# Mutating a minibinder against a luciferase domain-containing protein

The target is a luciferase domain-containing protein from Paenibacillaceae, and the sequence used may cover just one of its domains. The binder is a helical minibinder of 74 residues. Every structure and binding effect described here is predicted by computer, and none is measured.

Target sequence: MTERTKPPAWFAEVCAWPGVTTGPHRFGGTEFLVNGKEIGHTHGFSLVDILLPKAVRDEAIARGKASPHHIHPESNWVSVHVTDDAAAAHAVELLRFNYDRLMNKDSARD

Starting binder: QRLSGASPREQRRLFRLFRRIARLYRRYVRRYGRPLTEDELKQFFYYSLVEGGFSTKYFDEYYEEFVRNYLPNQ

In silico complex, binder last:
Amino acid sequence: MTERTKPPAWFAEVCAWPGVTTGPHRFGGTEFLVNGKEIGHTHGFSLVDILLPKAVRDEAIARGKASPHHIHPESNWVSVHVTDDAAAAHAVELLRFNYDRLMNKDSARD
Amino acid sequence: QRLSGASPREQRRLFRLFRRIARLYRRYVRRYGRPLTEDELKQFFYYSLVEGGFSTKYFDEYYEEFVRNYLPNQ
């Protein structure tokens, strides 16, 4: 089986954000980077892992937008299982939070 | 022992992180009744390392130090 899987629209959207680059993730998948700093990474196109500040992590889990990381559930990493368009929108939202937060570190705070 | 990519101050912080990771790992094992496989432990360490603000450039060296000196008899 050598067919290449075409990236989903949400993945392409994130790649198009100004300043975003991609690289390989050590355990398989793709890291999204801004100035060399990871905003999140994928395992294939159906799982996205995102490190968040604790308050944002807690809120995302409480609202059902993400789950605790299955190996490190006490950490501030969350997982989004991209099973439908709503889950894809949640992944993009949380990646955007990190993108904006990192961009704010490079400019005046709001 | 000096680790690659860390000043003496950064190394002290890194060893503090290793102790915390070991404590969290042992709590995980007690709670869930099994040790992690080697692949799972590497991922557990990776996510903890990144959360602690450290580069993964020297991951293999840091992981070996962690397992040898902070998880003996694992």

The target's site has a floor of strands, carrying His25, Glu31, Glu38, His41, His43, Asp49, Leu51 and Trp77. Beside it lie a loop bearing Arg26 and Phe27 and a longer one running from His69 to Asn76. Every mutation is in the binder, and each mutant is made from and compared with the working design, the best one so far.

1. The first mutation is p.Phe59Tyr, in helix 3, where the phenylalanine rests against target Arg26. The predicted effect is a tighter hold on the target. Tyrosine keeps the Arg26 contact, while binder Glu40 loses touch with target Ile71. A hydroxyl may suit the polar surroundings of an arginine, but no new hydrogen bond appears, so the contacts do not explain the gain. This mutant becomes the working design.

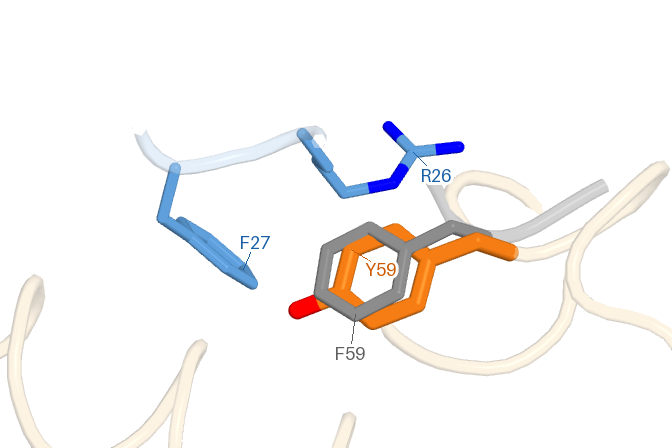
Close-up of p.Phe59Tyr near target Arg26 and Phe27, with the old side chain in gray, the new one in orange and target residues in blue. Dashes in these pictures mark polar contacts in a single prediction; the text follows the consensus of the predictions, so the two can differ.

2. The pair p.Tyr59His/p.Asp60Phe alters neighbours in helix 3: Tyr59 lies against target Arg26, and Asp60 forms a salt bridge with it. The computed call is worse. His59 touches Arg26 and hydrogen-bonds to it, and binder Tyr46 now reaches it too, but Phe60 finds no lasting partner. Losing the charge pair may outweigh these additions, although the two mutations cannot be judged separately. Neither is kept.

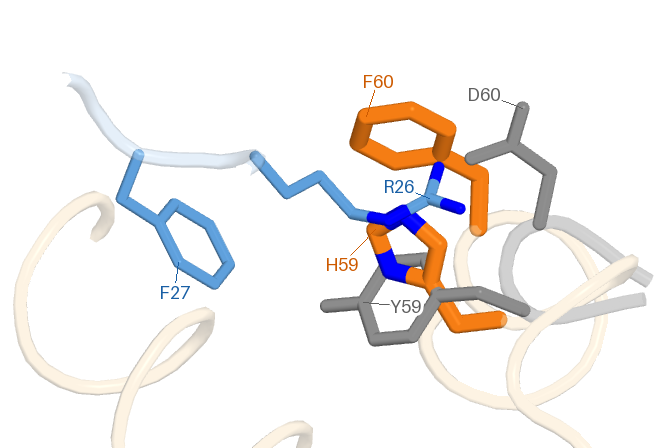
The p.Tyr59His/p.Asp60Phe mutations with target Arg26 and Phe27.

3. In p.Glu51Leu, the residue replaced is a helix 2 glutamate that touches target Leu51, Ser75 and Asn76 and hydrogen-bonds to both the backbone and side chain of Asn76. The mutant is annotated as probably a much worse binder. It has no dependable bound structure, so its contacts cannot be read. Leucine could suit the target's own leucine, but it cannot accept hydrogen bonds, which is a likely cost. Glu51 stays.

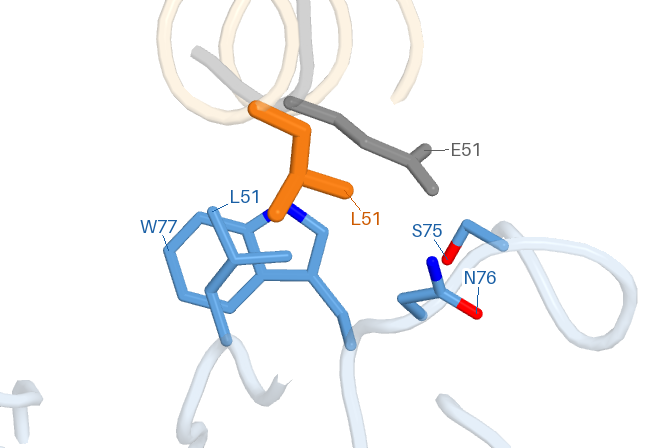
The p.Glu51Leu mutant overlaid on the earlier pose, near target Leu51, Ser75, Asn76 and Trp77.

4. The change p.Tyr46His replaces a helix 2 ring that sits against target His25 and Phe27 and hydrogen-bonds to Glu31. The modelled hold on the target is looser. Where this mutant docks is uncertain. Histidine is aromatic and can donate a hydrogen bond, but it is shorter and more polar than tyrosine, and may be unable to cover Phe27 while reaching Glu31. The working design keeps Tyr46.

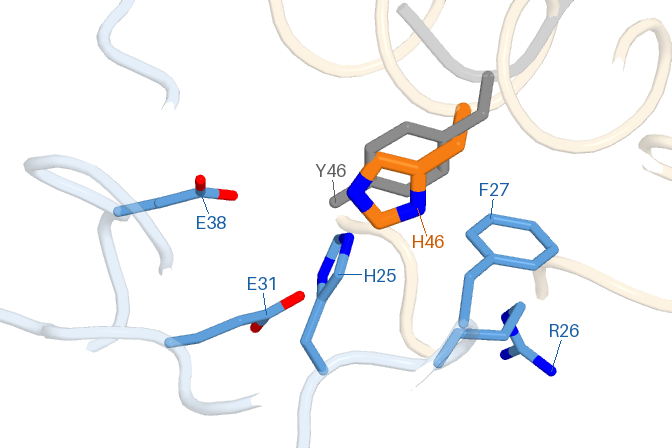
Position 46 in p.Tyr46His, with target His25, Arg26, Phe27, Glu31 and Glu38.

5. Next door, p.Tyr47Phe removes a hydroxyl. Tyr47 hydrogen-bonds to target His41, His43 and Asp49, leans on His41, His69 and Trp77, and bonds to Trp77 through its backbone. The prediction comes out worse. Phenylalanine preserves the ring contacts and the backbone bond, and binder Leu36 and Glu40 pick up target Ile71, but the side-chain hydrogen bonds are gone. This suggests that the hydroxyl matters in its own right, by satisfying a polar cluster on the strands. The mutation is dropped.

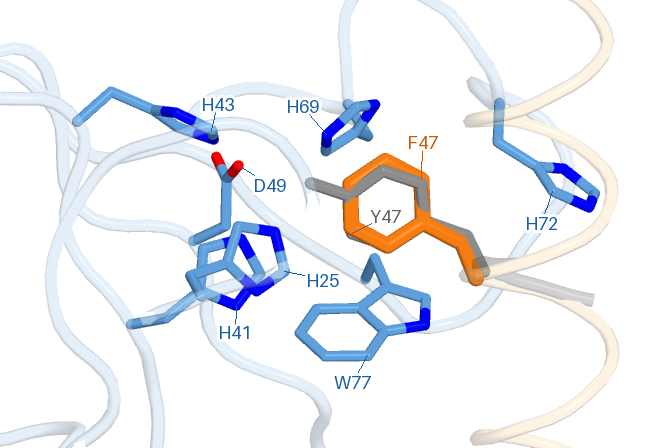
The p.Tyr47Phe mutation among target His25, His41, His43, Asp49, His69, His72 and Trp77.

6. The mutant p.Arg31Asn/p.Asp60Trp changes two charged residues: Arg31 in helix 1 pairs with target Glu74, and Asp60 in helix 3 with target Arg26. It is probably a far worse binder, by the model's account. No trustworthy complex emerges. Both replacements are neutral, so salt bridges on opposite sides of the site are given up together. That is a plausible cause, but the share of each mutation is unknown, and both are discarded.

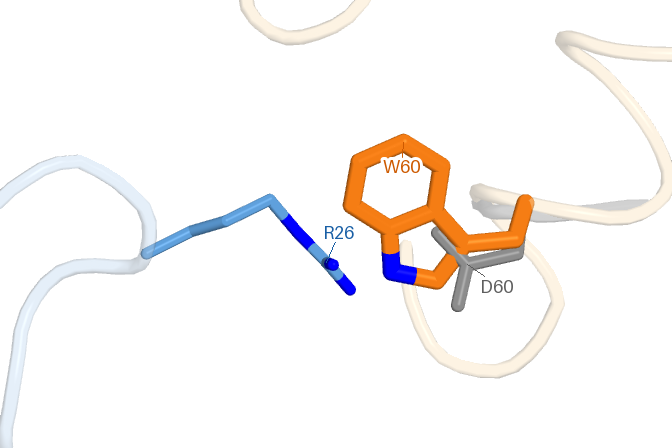
The p.Asp60Trp mutation beside target Arg26, with the mutant placed on the earlier pose.

7. With p.Glu51His, a ring replaces the glutamate that touches target Leu51 and Ser75 and hydrogen-bonds to Asn76. The predicted effect on the binder's hold is a large loosening. The mutant cannot be placed on the target with confidence. Histidine is polar, yet fails as leucine does, so polarity alone seems insufficient. The reach, shape or charge of the carboxylate may be what this spot needs. Glutamate is retained.

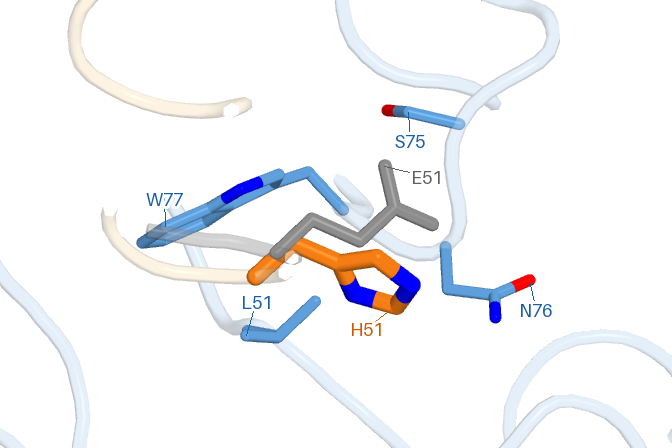
The p.Glu51His mutant superposed on the earlier pose, with target Leu51, Ser75, Asn76 and Trp77.

8. The mutation p.Phe44Asp falls in helix 2, where the phenyl ring lies against target Ile71 and His72. The computed call is much worse. The binding mode becomes unreliable. Aspartate is small and charged, so it probably leaves Ile71 uncovered and pays a price for shedding water next to a hydrocarbon side chain. It is not carried forward.

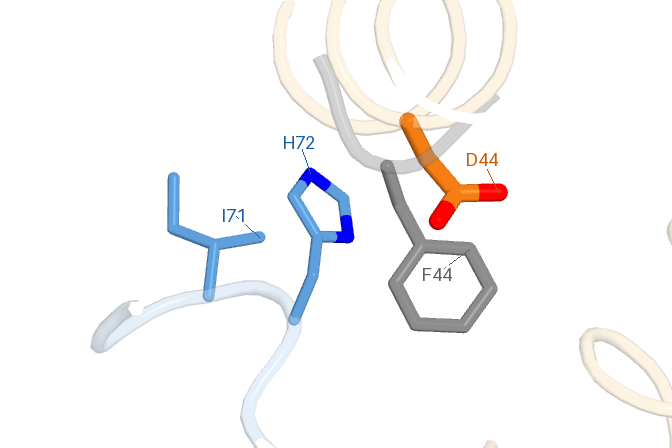
Close-up of p.Phe44Asp with target Ile71 and His72.

9. In p.Val50Pro, the old residue is a helix 2 valine in contact with target Trp77. The expected result is a much poorer binder. The prediction settles on no credible arrangement. Proline lacks the amide hydrogen that a helix needs, so it may distort the segment carrying binder Tyr47 and Glu51. The result may therefore say more about the backbone than about the Trp77 contact. Val50 remains.

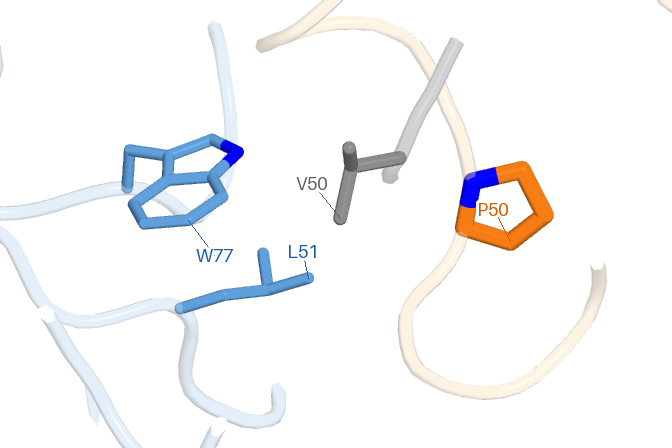
The p.Val50Pro mutation near target Leu51 and Trp77.

10. The change p.Leu24Val shortens a helix 1 side chain that only grazes target His72 and Glu74. The modelled hold on the target is much tighter. Valine is just as peripheral, and the differences appear one helical turn away. Binder Tyr28, already on target Pro73, now lies against His72 and hydrogen-bonds to it and to the Glu74 backbone, while binder Phe44 loses contact with Ile71. The smaller residue may make room for Tyr28 to settle into the loop. This mutant becomes the working design.

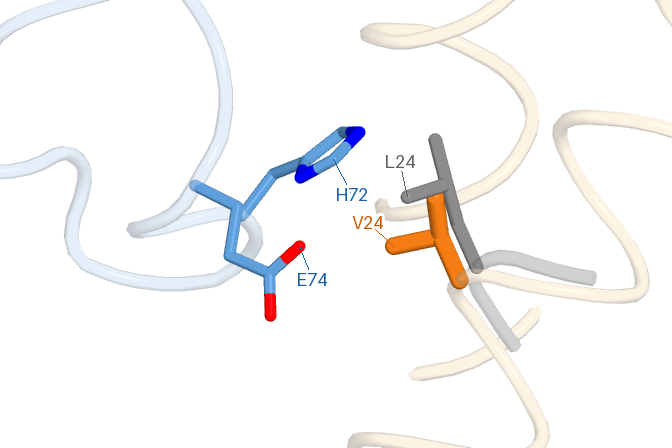
Position 24 in p.Leu24Val, with target His72 and Glu74.

11. The mutation p.Arg31Met acts on the helix 1 arginine that forms a salt bridge with target Glu74. The predicted verdict is far worse. No well-defined complex is obtained. Methionine keeps much of the length and flexibility of arginine but none of its charge, which points to the ion pair as the useful feature. It also suggests that losing Arg31 could have been enough to account for mutant 6. Arginine stays.

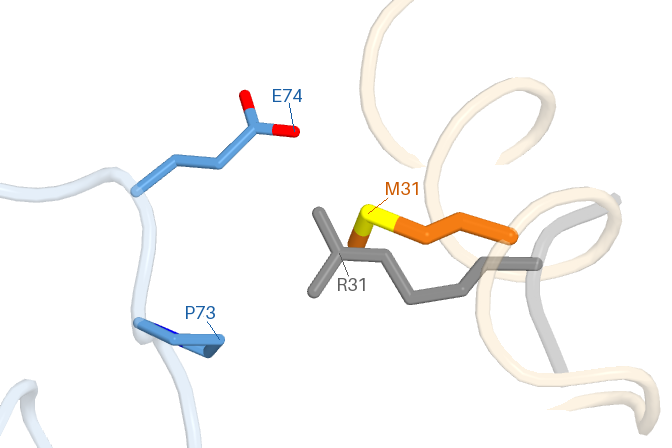
The p.Arg31Met mutant laid over the earlier pose, beside target Pro73 and Glu74.

12. In p.Asn69Pro, the mutated residue lies in helix 3 and has no persistent contact with the target. The annotation, from the prediction, is probably a worse binder. Proline makes no lasting contact either, so the interface offers no explanation. It may disturb helix 3 and act through the binder's fold. The mutation is set aside.

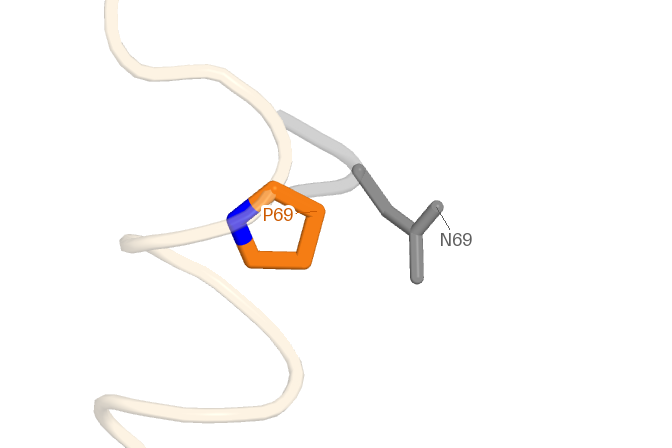
The p.Asn69Pro mutation with the old binder laid onto the new pose, and no target residue near enough to draw.

13. The pair p.Tyr59Phe/p.Asn69Pro combines that proline, away from the interface, with a reversal of the ring that rests on target Arg26. The computed hold is much looser. Phe59 still meets Arg26, and Pro69 has no steady partner. The drop is larger than for proline alone, which agrees with the preference for tyrosine in mutant 1, though the contacts again do not show why. Both mutations are rejected.

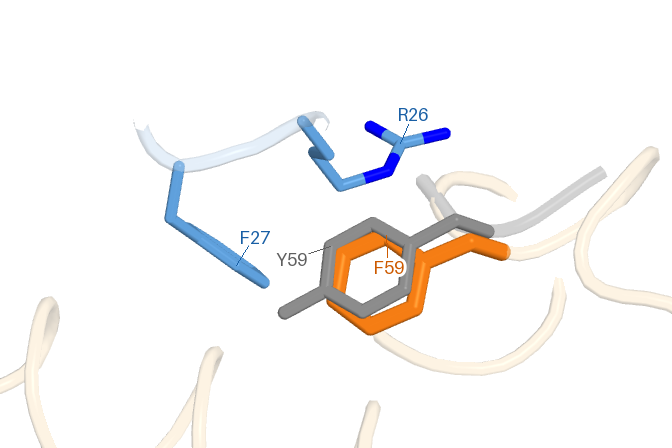
Close-up of p.Tyr59Phe with target Arg26 and Phe27.

14. The mutation p.Tyr47Asn replaces the tyrosine that hydrogen-bonds to target His41, His43 and Asp49. In the working design it also touches His41, His69, His72 and Trp77, with a backbone bond to the last. The modelled call is much worse. The mutant's position on the target is unresolved. Asparagine is polar, but probably too short to reach the cluster or fill the space. Alongside the smaller loss with phenylalanine, this implies that both ring and hydroxyl contribute. Tyr47 is kept.

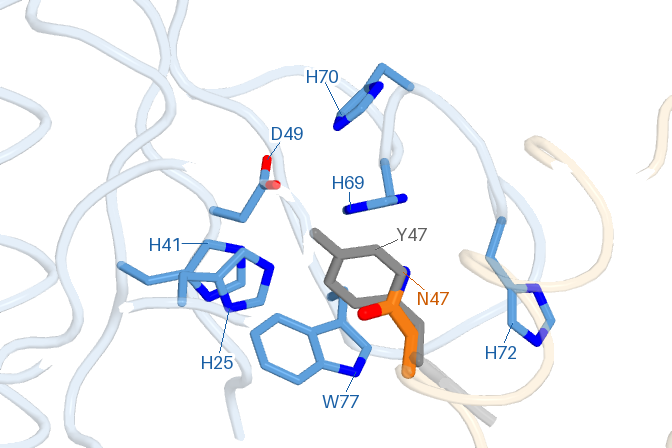
The p.Tyr47Asn mutant set on the earlier pose, among target His25, His41, Asp49, His69, His70, His72 and Trp77.

15. With p.Gln43Asn, one methylene is removed from a helix 2 residue that touches target Phe27 and Ile71. The prediction marks it as probably a far worse binder. It yields no convincing docked structure. The amide group is preserved, so length may be the issue: glutamine spans hydrophobic residues on both target loops, and asparagine may fall short. Asparagine also favors helices less. The working design is unchanged.

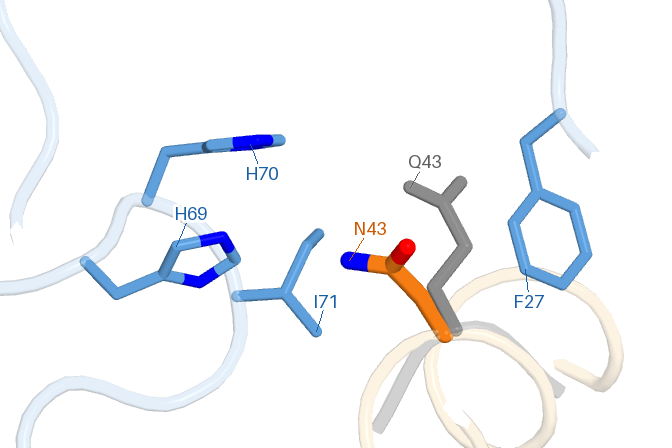
The p.Gln43Asn mutant overlaid on the earlier pose, with target Phe27, His69, His70 and Ile71.

16. The change p.Tyr28Lys is in helix 1, where the tyrosine lies along target His72, Pro73 and Glu74 and hydrogen-bonds to His72 and the Glu74 backbone. The predicted hold on the target is far looser. Lysine makes only a hydrogen bond to the backbone of Ile71, with no salt bridge to the nearby Glu74. A flexible chain seems a poor substitute for a flat ring that covers this loop, in keeping with the proposed role of Tyr28 in mutant 10. Lysine is not adopted.

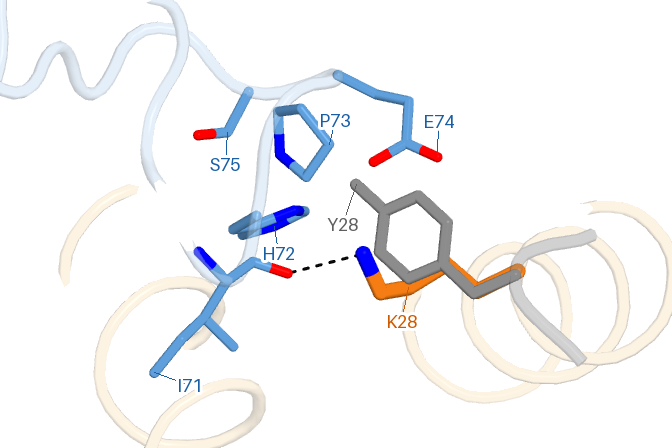
The p.Tyr28Lys mutation beside the target loop from Ile71 to Ser75.

17. The mutant p.Glu51Lys/p.Tyr59Phe reverses a charge and removes a hydroxyl. Glu51 touches target Leu51 and Ser75 and bonds to the Asn76 backbone, while Tyr59 sits on Arg26. The computed call is far worse. No reliable placement is found. Lysine cannot accept hydrogen bonds as glutamate does, which fits the other results at position 51, but Phe59 is also disfavored and the effects are not separated. Neither mutation is retained.

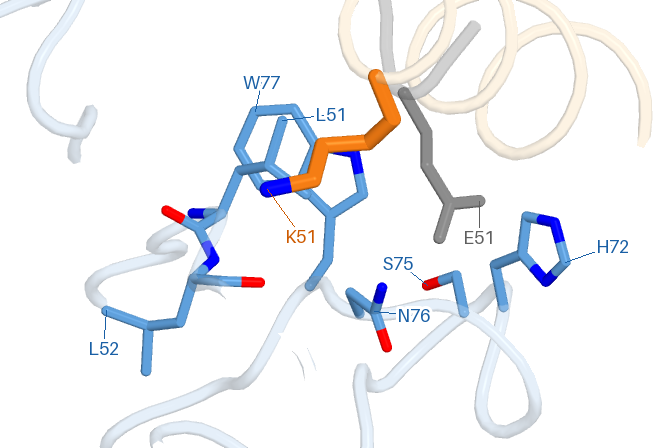
The p.Glu51Lys mutation on the earlier pose, near target Leu51, Leu52, His72, Ser75, Asn76 and Trp77.

18. The pair p.Phe15Leu/p.Phe44Ile replaces two phenylalanines. Phe15 in helix 1 has no regular target contact, and Phe44 in helix 2 now touches only target His72. The mutant is annotated as probably a better binder. Leu15 stays clear of the target, whereas Ile44 meets both Ile71 and His72. Binder Tyr47 gives up its His72 contact and gains a hydrogen bond to target His25, and Glu51 regains its bond to the Asn76 side chain. A branched hydrocarbon may fit well against Ile71, but neither mutation is tested alone, so the credit belongs to the pair. Both enter the working design.

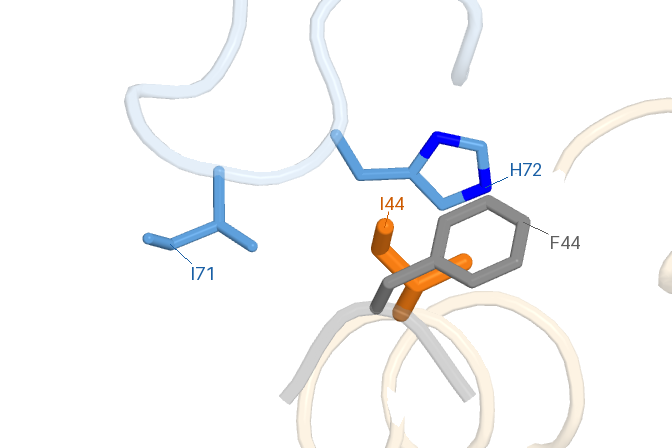
Close-up of p.Phe44Ile with target Ile71 and His72.

The best design overall is mutant 18, which carries p.Phe15Leu/p.Leu24Val/p.Phe44Ile/p.Phe59Tyr. It is predicted to bind far better than the starting binder, and its interface is modelled with confidence.

Final binder: QRLSGASPREQRRLLRLFRRIARVYRRYVRRYGRPLTEDELKQIFYYSLVEGGFSTKYYDEYYEEFVRNYLPNQ

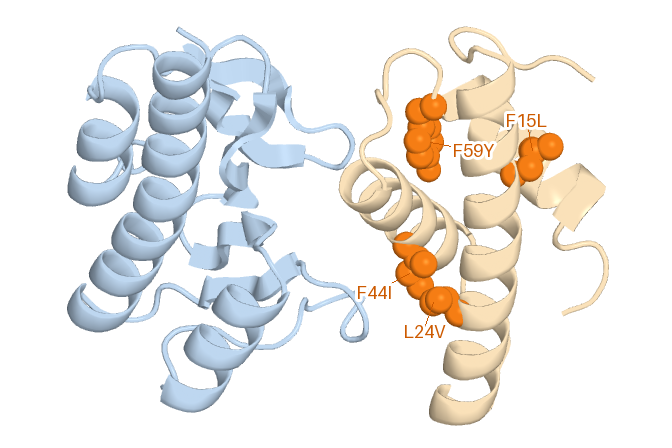
The whole final complex, with the target in pale blue, the binder in pale orange and side chains that differ from the start as orange spheres.

For this target, the predictions favor an intact helix 2 carrying most of the interface. Position 47 calls for tyrosine, with its ring against target His41, His69 and Trp77 and its hydroxyl among His25, His41, His43 and Asp49. They also favor tyrosine at 46 to cover Phe27 and reach Glu31, glutamine at 43 between Phe27 and Ile71, a hydrophobic residue at 44 against Ile71 and His72, and glutamate at 51 to bond with Asn76. Binder Val50 supplies a nonpolar contact with Trp77.

On the flanks, the predictions favor Tyr28 along the target's His72 to Glu74 stretch, valine over leucine at the adjacent position 24, and Arg31 opposite Glu74. At target Arg26 they prefer tyrosine at 59, and probably Asp60, though that residue is only mutated in pairs. Binder Arg27, Lys42 and Ser48 also contact the target but remain untested. The changes to avoid, on this computed evidence, are shortening the side chains at 43, 46 or 47, removing the Tyr47 hydroxyl, replacing Tyr28 or Glu51, neutralizing Arg31, placing a charge at 44, and putting proline into a helix, even away from the interface.